# Designing a minibinder against a Burkholderia immunity protein domain

A tryptophan, the largest of the amino acids, sits on one of the target's helices, at a site that also takes in charged side chains and a loop of glycine, serine and proline. The target is an Immunity protein 30 domain-containing protein from Burkholderia, and the binder is a 66-residue minibinder with two helices joined by a loop. Nothing here has been made or tested, so all structures and binding effects are predictions.

Target sequence: MTTAADQIIAALNAFVADSDSDTRNVRDLYDILGDTFQMLPVEDKIRVVPAMFDIMERAPDADLGSPGPLVHAIESLGIAAYEQRLIESVRNRPMYLNLWMVNRILNANTNTTERAPLLNLLRGVREHPLAANVIQEAERFLEHQEKCSEG

Starting binder: LTESQKKKLEKLAFQANQLLDGVARDLEDHIKADFGVEEKIEESKKRVERIIAQFEKEVKEVLEEN

This is the structural model for those sequences.
């Protein structure tokens, strides 16, 4: 039986980012993640999360917003619902949006022990074989977090 | 205007508003984080201009249907 969540996942899996458009990708993603997604039970929204990260990972250079509908939909679920998949996403393919999401978690957490793995994740971007185009962004996020830590 | 044109214009207006709300929310996130704000303001201006330009183009196309 195909649920509304299954239909949204299928639409996300079929989504192909247009490299020449700065408004179509975001518009199409808002259409997919519209009212039907918003009305899903939380457990069904969580089932959609991997497909949203998959888009980021397969279209790392496309304009998907800044941060845009994917990030907003994922973050609406709370950190516990997506943090592990986010970490996996950065390990798979660092790109601006998943790095921005790591920075947002760090902004919300002052616990040095909990922050360390995420800071190390950002530090690892410099050495990541697929991350050449986002090294500067990762370093800007690190610099920001070091300034906030210094008070 | 035909009913088809009215429906298309309503969708275009809704989509343009949704995109503009996204730009505002994204800028607000940068301001709250005090991170890259000047660059984000400039990016946001360019996005708004492109959203409006695309909206105007698509509205013109709908109004010229016959």
């Amino acid at each position: 039986m195909t649920t509304a969540a299954d239909q949204i996942i299928a639409a996300l899996n079929a989504f192909v980012a247009d490299s020449d458009s700065d408004t179509r990708n975001v518009r199409d993603l808002y259409d997919i993640l519209g009212d039907t997604f918003q009305m899903l039970p939380v457990e069904d929204k969580i089932r959609v999360v991997p497909a949203m990260f998959d888009i980021m990972e397969r279209a790392p250079d496309a304009d998907l917003g800044s941060p845009g509908p994917l990030v907003h939909a994922i973050e609406s679920l709370g950190i516990a619902a997506y943090e592990q998949r986010l970490i996996e996403s950065v390990r798979n393919r660092p790109m601006y949006l998943n790095l921005w999401m790591v920075n947002r978690i760090l902004n919300a957490n002052t616990n040095t022990t909990e922050r360390a793995p995420l800071l190390n994740l950002l530090r690892g971007v410099r050495e990541h074989p697929l991350a050449a185009n986002v090294i500067q962004e990762a370093e800007r996020f690190l610099e920001h977090q070091e300034k906030c830590s210094e008070g | 205007l035909t009913e088809s044109q009215k429906k298309k214009l309503e969708k275009l207006a809704f989509q343009a508003n949704q995109l503009l709300d996204g730009v505002a929310r994204d800028l607000e996130d940068h301001i709250k984080a005090d991170f890259g704000v000047e660059e984000k303001i400039e990016e946001s201006k360019k996005r708004v201009e492109r959203i409006i330009a695309q909206f105007e183009k698509e509205v013109k196309e709908v109004l010229e249907e016959n």

The binder's first helix lies across target R27, Y30, H72 and W100. Its loop meets target F141 and H144, and its second helix passes target D22, D63 and S66. Every mutation is in the binder, and each trial is made from, and compared with, the best design so far.

## The first helix at target Y30

Problem 1. Binder Q18 rests against target Y30. Could Q18→R cost the binder some of its grip?

Solution. No, the predicted grip tightens, and R18 is carried forward. The arginine still lies against target Y30, but adds a hydrogen bond to its backbone and a salt bridge to target D31. A long side chain with a positive tip probably suits an aromatic ring that has an acid next door.

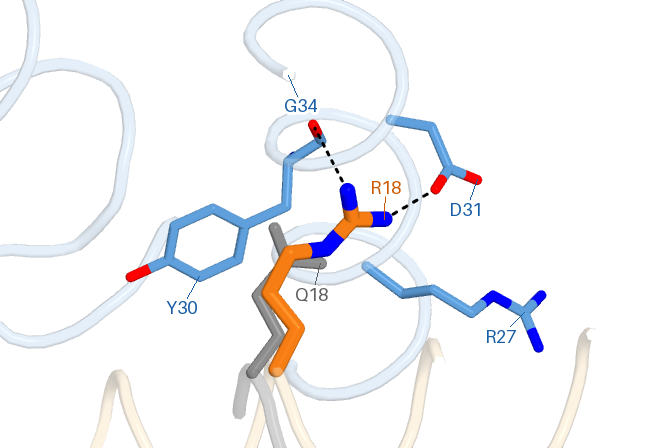
Q18→R beside target R27, Y30, D31 and G34, with the old side chain gray, the new one orange and the target's residues blue. These views use one predicted model apiece and draw its polar contacts as dashes; the text goes by what most predictions agree on, which may be fewer bonds.

## The second helix at target D22, T23 and D63

Problem 2. Binder I51 only grazes target T23. How does the I51→M variant bind compared with the best design so far?

Solution. It is predicted to bind more weakly, so I51 stays. Methionine makes just as little contact, while binder R25 loses a hydrogen bond to target H72 and binder R47 a salt bridge to target D22. The effect seems indirect, perhaps arising from how the binder's own helices fit together.

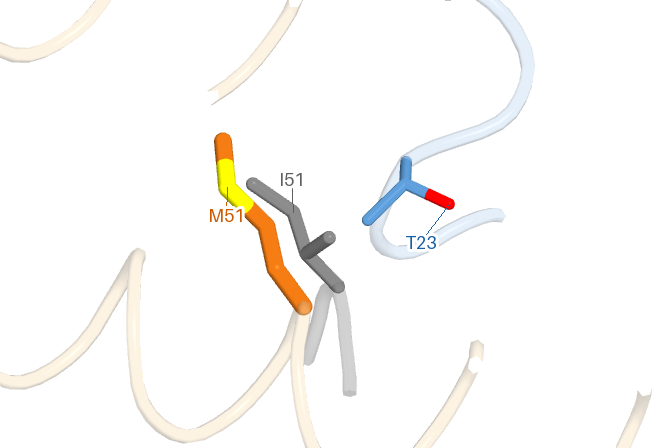
I51→M beside target T23.

Problem 3. Binder R47 forms salt bridges with target D22 and D63 and touches target G65. Does R47→K damage binding?

Solution. It does; modelled binding suffers, and R47 stays. Lysine holds target D63 and hydrogen-bonds to S66, but lets go of D22 and G65. The charge is the same, so the likely difference is shape: arginine's broad tip can span acids that lysine's compact one cannot.

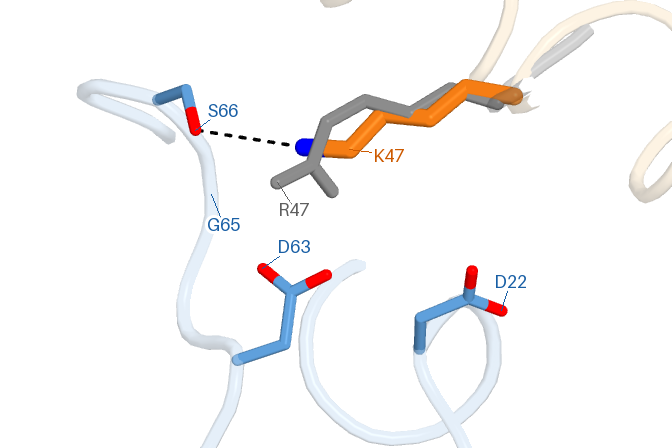
R47→K among target D22, D63, G65 and S66.

## The first helix at target Y30, H72 and the serine loop

Problem 4. Binder R18 engages target Y30 and D31, while binder R25 lies against target H72 and hydrogen-bonds to it. Would R18→Q + R25→W be a step backward?

Solution. Yes, computed binding worsens, and both arginines stay. Q18 and W25 still touch target Y30 and H72 respectively, but the polar bonds are gone. Undoing the first trial plausibly accounts for some of the loss, and the tryptophan's share cannot be separated.

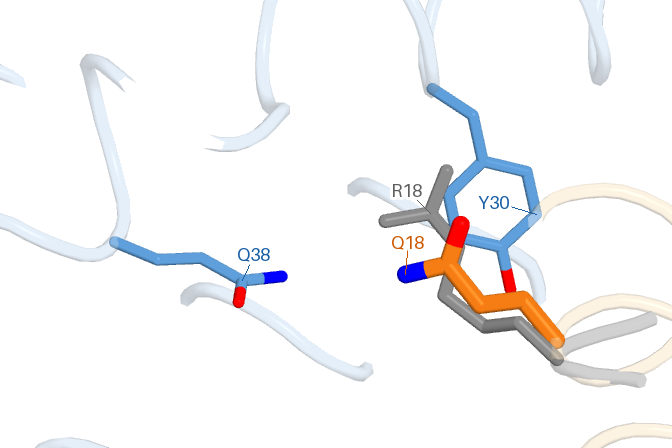
R18→Q near target Y30 and Q38, with the old binder laid onto the new pose.

Problem 5. Binder D26 sits against target S66 and P67, hydrogen-bonding to target H72 and the backbone of G68. Does the D26→N variant lose affinity?

Solution. Yes, predicted affinity is lost, and D26 stays. Asparagine keeps the packing and hydrogen-bonds to target S66, but no longer to G68 or H72. Aspartate accepts hydrogen bonds at both oxygens, whereas asparagine replaces one with a donor. This spot appears to want that short, charged acceptor.

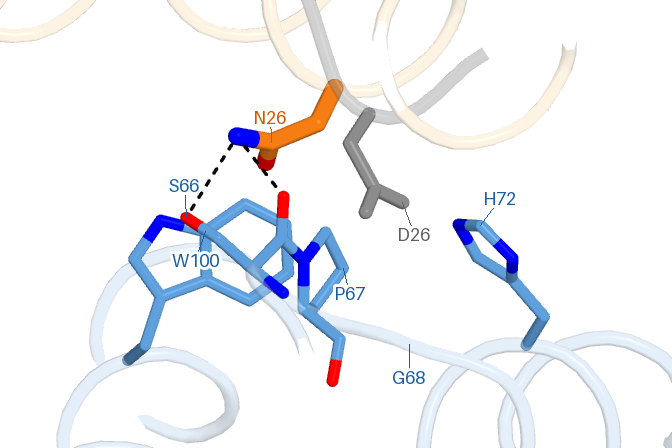
D26→N among target S66, P67, G68, H72 and W100.

## The edges of the interface

Problem 6. Binder I51, as before, just brushes target T23. Could the polar replacement I51→Q weaken the binder's hold?

Solution. Yes, the modelled grip loosens, and I51 stays. Glutamine brushes target T23 too, so the contacts offer no explanation. Since methionine also fares worse, the binder may need a branched hydrophobic side chain here for its own structure.

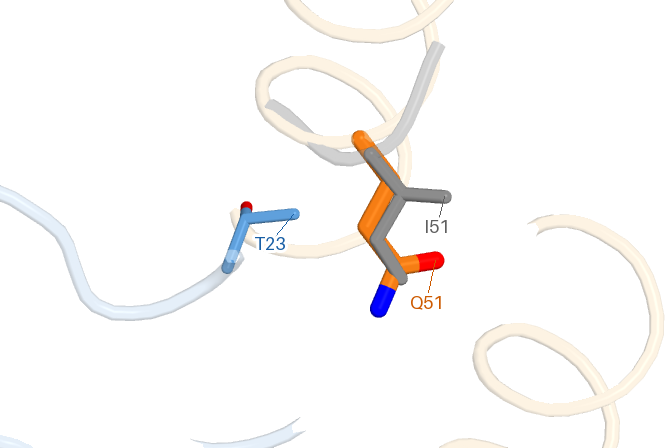
I51→Q beside target T23.

Problem 7. Binder Q15 touches target R27 and hydrogen-bonds to D31. In the binder's loop, F35 nestles against target R140, F141 and H144. How does Q15→T + F35→Q compare with the best design so far?

Solution. The pair is predicted to bind more weakly and is dropped. T15 keeps target R27 but loses D31. Q35 hydrogen-bonds to target N103 and still touches F141 and H144, but leaves R140. Salt bridges to target D22, D31 and R140 also disappear. Threonine may be too short, or glutamine a poor substitute for a ring among rings; either mutation could be responsible.

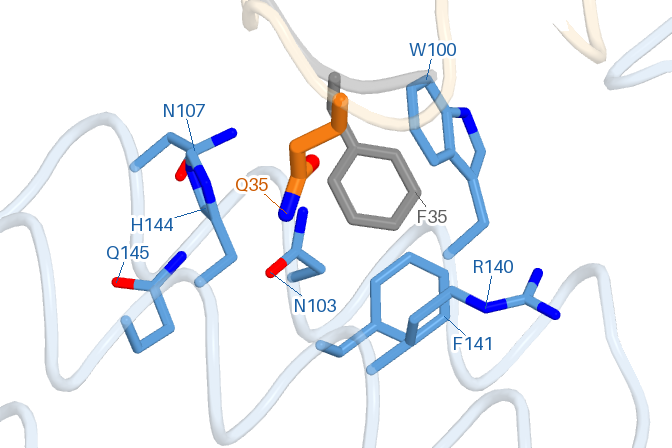
F35→Q among target W100, N103, N107, R140, F141, H144 and Q145.

Problem 8. Binder R50 makes a salt bridge with target D22. Does R50→Y harm binding?

Solution. It does in the prediction, so R50 stays. Tyrosine leans on target D22 and T23 without a charge to offer, and nearby binder R47 loses target D22 and G65. This acidic patch seems to reward positive charge more than added surface.

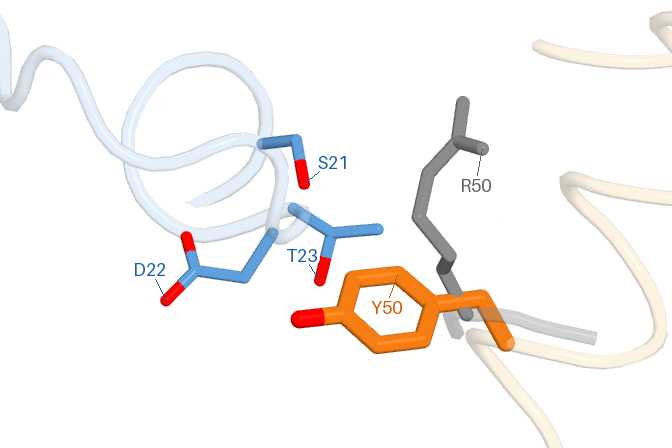
R50→Y beside target S21, D22 and T23.

## Along the first helix and into the binder's loop

Problem 9. Binder R18 holds target Y30 and D31, and binder D26 bonds to target G68 and H72. Would R18→G + D26→E set the binder back?

Solution. Yes, predicted binding worsens sharply, and neither mutation is kept. The complex cannot be modelled reliably, so there are no new contacts to read. Glycine removes a side chain and tends to destabilize helices, while glutamate pushes the acid farther out. Either or both may matter.

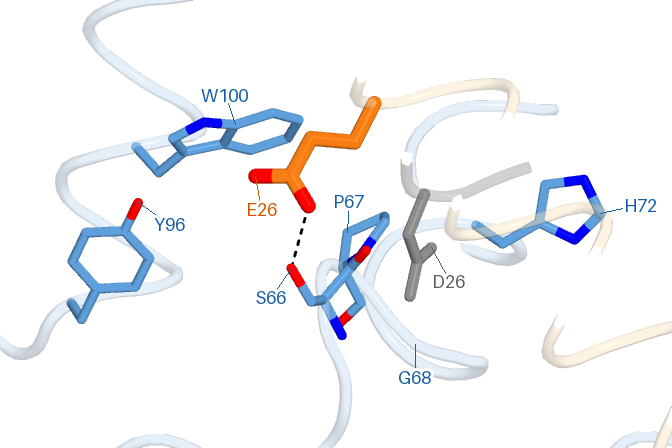
D26→E near target S66, P67, G68, H72, Y96 and W100.

Problem 10. Binder G22 makes only glancing contact with target Y30. Does the G22→I variant give up affinity?

Solution. Yes, a great deal of predicted affinity is lost, and G22 stays. No trustworthy binding arrangement emerges. Glycine probably lets the helix come close to the target, leaving no room for isoleucine. Little contact need not mean spare space.

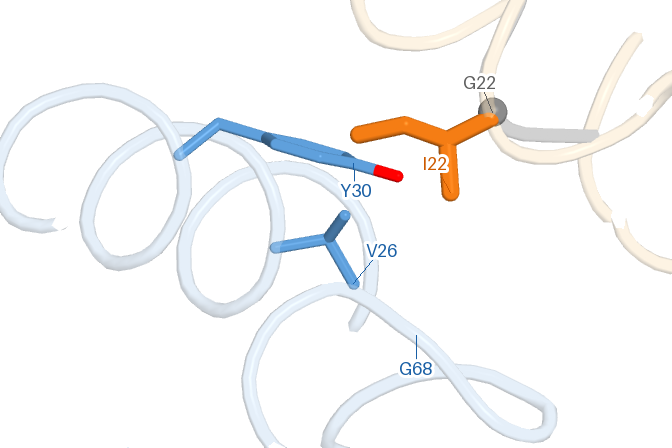
G22→I near target V26, Y30 and G68, with the variant laid onto the earlier design's pose.

Problem 11. Binder D34 skims target H144, and binder F35 rests on target R140, F141 and H144. Could D34→L + F35→I cost the binder its grip?

Solution. Yes, the computed grip loosens greatly, and the pair is discarded. The binder's placement becomes uncertain. Isoleucine may fit poorly where a flat ring lay, or leucine may upset the loop, but the trial cannot distinguish these.

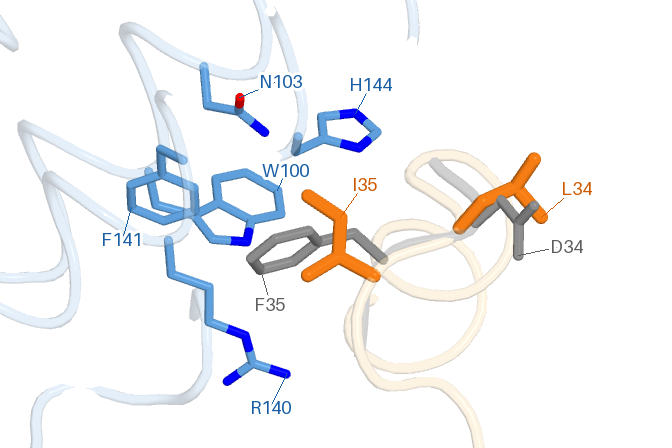
D34→L + F35→I near target W100, N103, R140, F141 and H144.

## Around target R27, Y30 and the serine loop

Problem 12. Binder Q15 contacts target R27 and D31, and binder Q54 touches target T23. How does Q15→Y + Q54→W bind relative to the best design so far?

Solution. It binds more weakly in the model, so both glutamines stay. Y15 moves onto target Y30, W54 covers target T23 and R27, and the binder shifts. Binder R18 loses its polar bonds, and binder L19 leaves target R27. Together, the bulky rings seem to displace useful contacts.

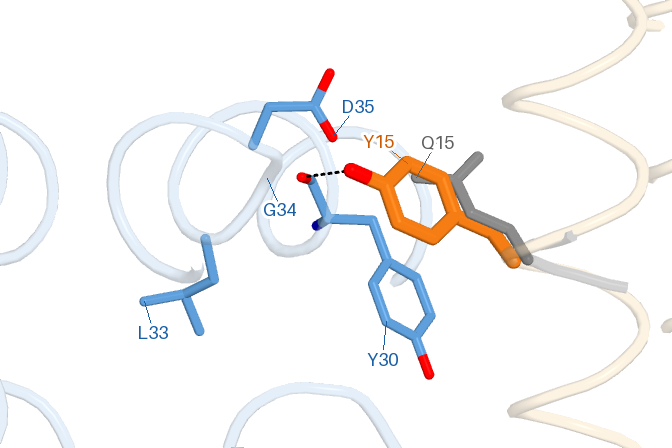
Q15→Y near target Y30, L33, G34 and D35, with the old binder laid onto the new pose.

Problem 13. Binder D26 lies on target S66 and P67 and bonds to G68 and H72. Does D26→M damage binding?

Solution. It does; predicted binding suffers severely, and D26 stays. No dependable pose is found. Methionine is longer and has no carboxylate to satisfy the target's donors. Like the asparagine and glutamate variants, this is consistent with a need for both aspartate's length and its charge.

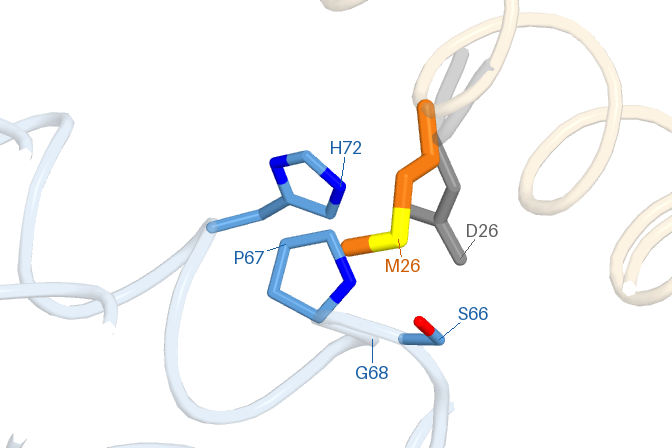
D26→M near target S66, P67, G68 and H72, with the variant laid onto the earlier design's pose.

Problem 14. Binder L19 presses against target V26 and R27. Would the isomer swap L19→I be a step backward?

Solution. Yes, modelled binding worsens, and L19 stays. Isoleucine keeps target V26 but trades R27 for Y30. Binder R18 loses its polar bonds, and binder D26 its bond to target H72. Branching closer to the backbone may change how the helix sits, so hydrophobicity alone seems insufficient.

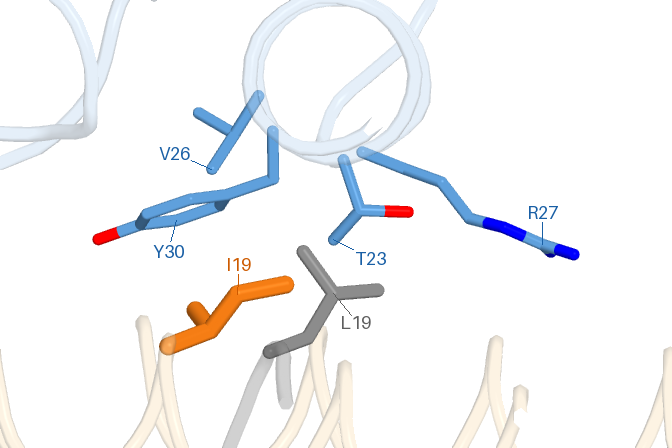
L19→I among target T23, V26, R27 and Y30.

## Either side of the binder's loop

Problem 15. Binder A33 has only marginal contact with target N107 and H144, as does binder D34 with target H144. Does the A33→S + D34→Q variant lose affinity?

Solution. No, it gains predicted affinity, and both mutations join R18. S33 hydrogen-bonds to target R104, while Q34 stays at the fringe of target H144. Binder L19 also picks up target Y30, though binder E43 loses target S66 and sits near the like-charged D63. The new hydroxyl is a plausible contributor, but removing the charge at 34 could help too.

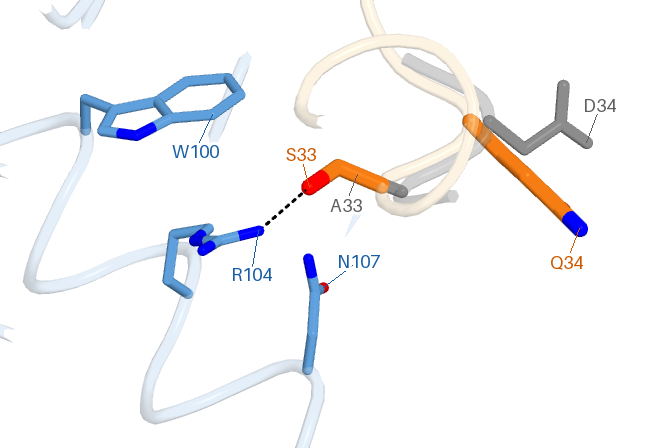
A33→S + D34→Q near target W100, R104 and N107.

Problem 16. Binder K40 lies against target S66 and hydrogen-bonds to its side chain and backbone. Could K40→Q loosen the binder's grip?

Solution. No, the computed grip tightens, and Q40 is carried forward. Glutamine keeps the hydrogen bonding with less packing, so a positive charge seems unnecessary here. Binder E43 no longer crowds target D63, and binder D29 gains a backbone hydrogen bond to target R104. However, D29 also nears the like-charged target E75, and binder R47 loses target D22, so the contacts only partly explain the gain.

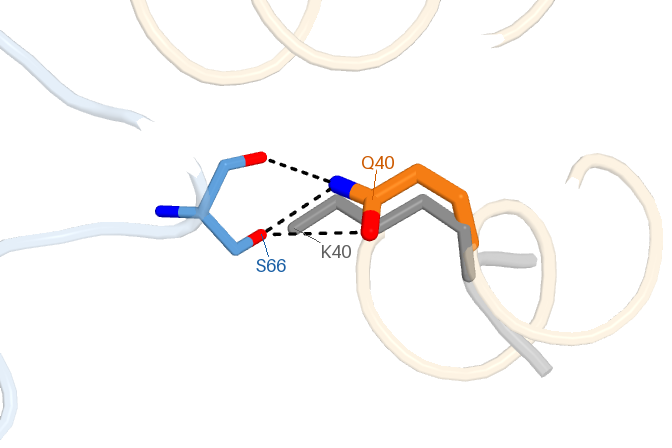
K40→Q beside target S66.

## The first helix at target V26, R27 and Y30

Problem 17. Binder R18 now lies on target Y30 and bonds to its backbone, without the salt bridge to D31. Binder L19 contacts target V26, R27 and Y30. How does R18→L + L19→A compare with the best design so far?

Solution. It is predicted to bind far more weakly and is not kept. L18 touches target Y30 but cannot hydrogen-bond through its side chain, and A19 makes no consistent contact. The lost bond and the lost hydrophobic bulk may both count.

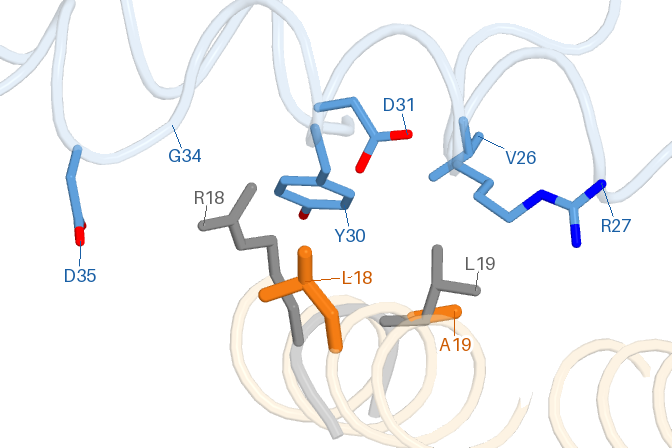
R18→L + L19→A near target V26, R27, Y30, D31, G34 and D35.

## What the target wants

The best design overall comes from trial 16 and carries Q18→R + A33→S + D34→Q + K40→Q. It is predicted to bind far better than the starting design, with a confidently modelled interface.

Final binder: LTESQKKKLEKLAFQANRLLDGVARDLEDHIKSQFGVEEQIEESKKRVERIIAQFEKEVKEVLEEN

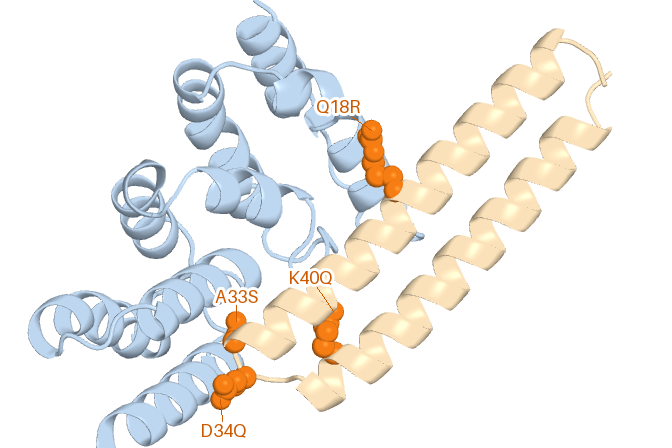
The whole final complex, with the target pale blue, the binder pale orange and side chains that differ from the start as orange spheres.

On the binder's first helix, the predictions favor a long hydrogen-bond donor, R18, at target Y30, and leucine at 19 against target V26, R27 and Y30. They favor keeping G22 small and D26 short and acidic for target G68 and H72. Binder Q15, R25, D29 and H30 add contacts with target D31, H72, R104 and W100 respectively, though none is tested alone.

Around the binder's loop, the favored combination is a small hydroxyl at 33 for target R104, glutamine at 34, and the ring of F35 against target R140, F141 and H144. On the second helix, it is a neutral amide at 40 for target S66, isoleucine at 51, and arginines at 47 and 50 facing the target's acidic patch, where both finally pair with D63. Binder E58 adds an untested salt bridge to target R27.

The predictions argue against bulk at binder position 22, replacing D26, and adding large rings at 15 and 54 together. They also caution against trusting look-alikes: lysine for R47, asparagine for D26 and isoleucine for L19 each weaken modelled binding.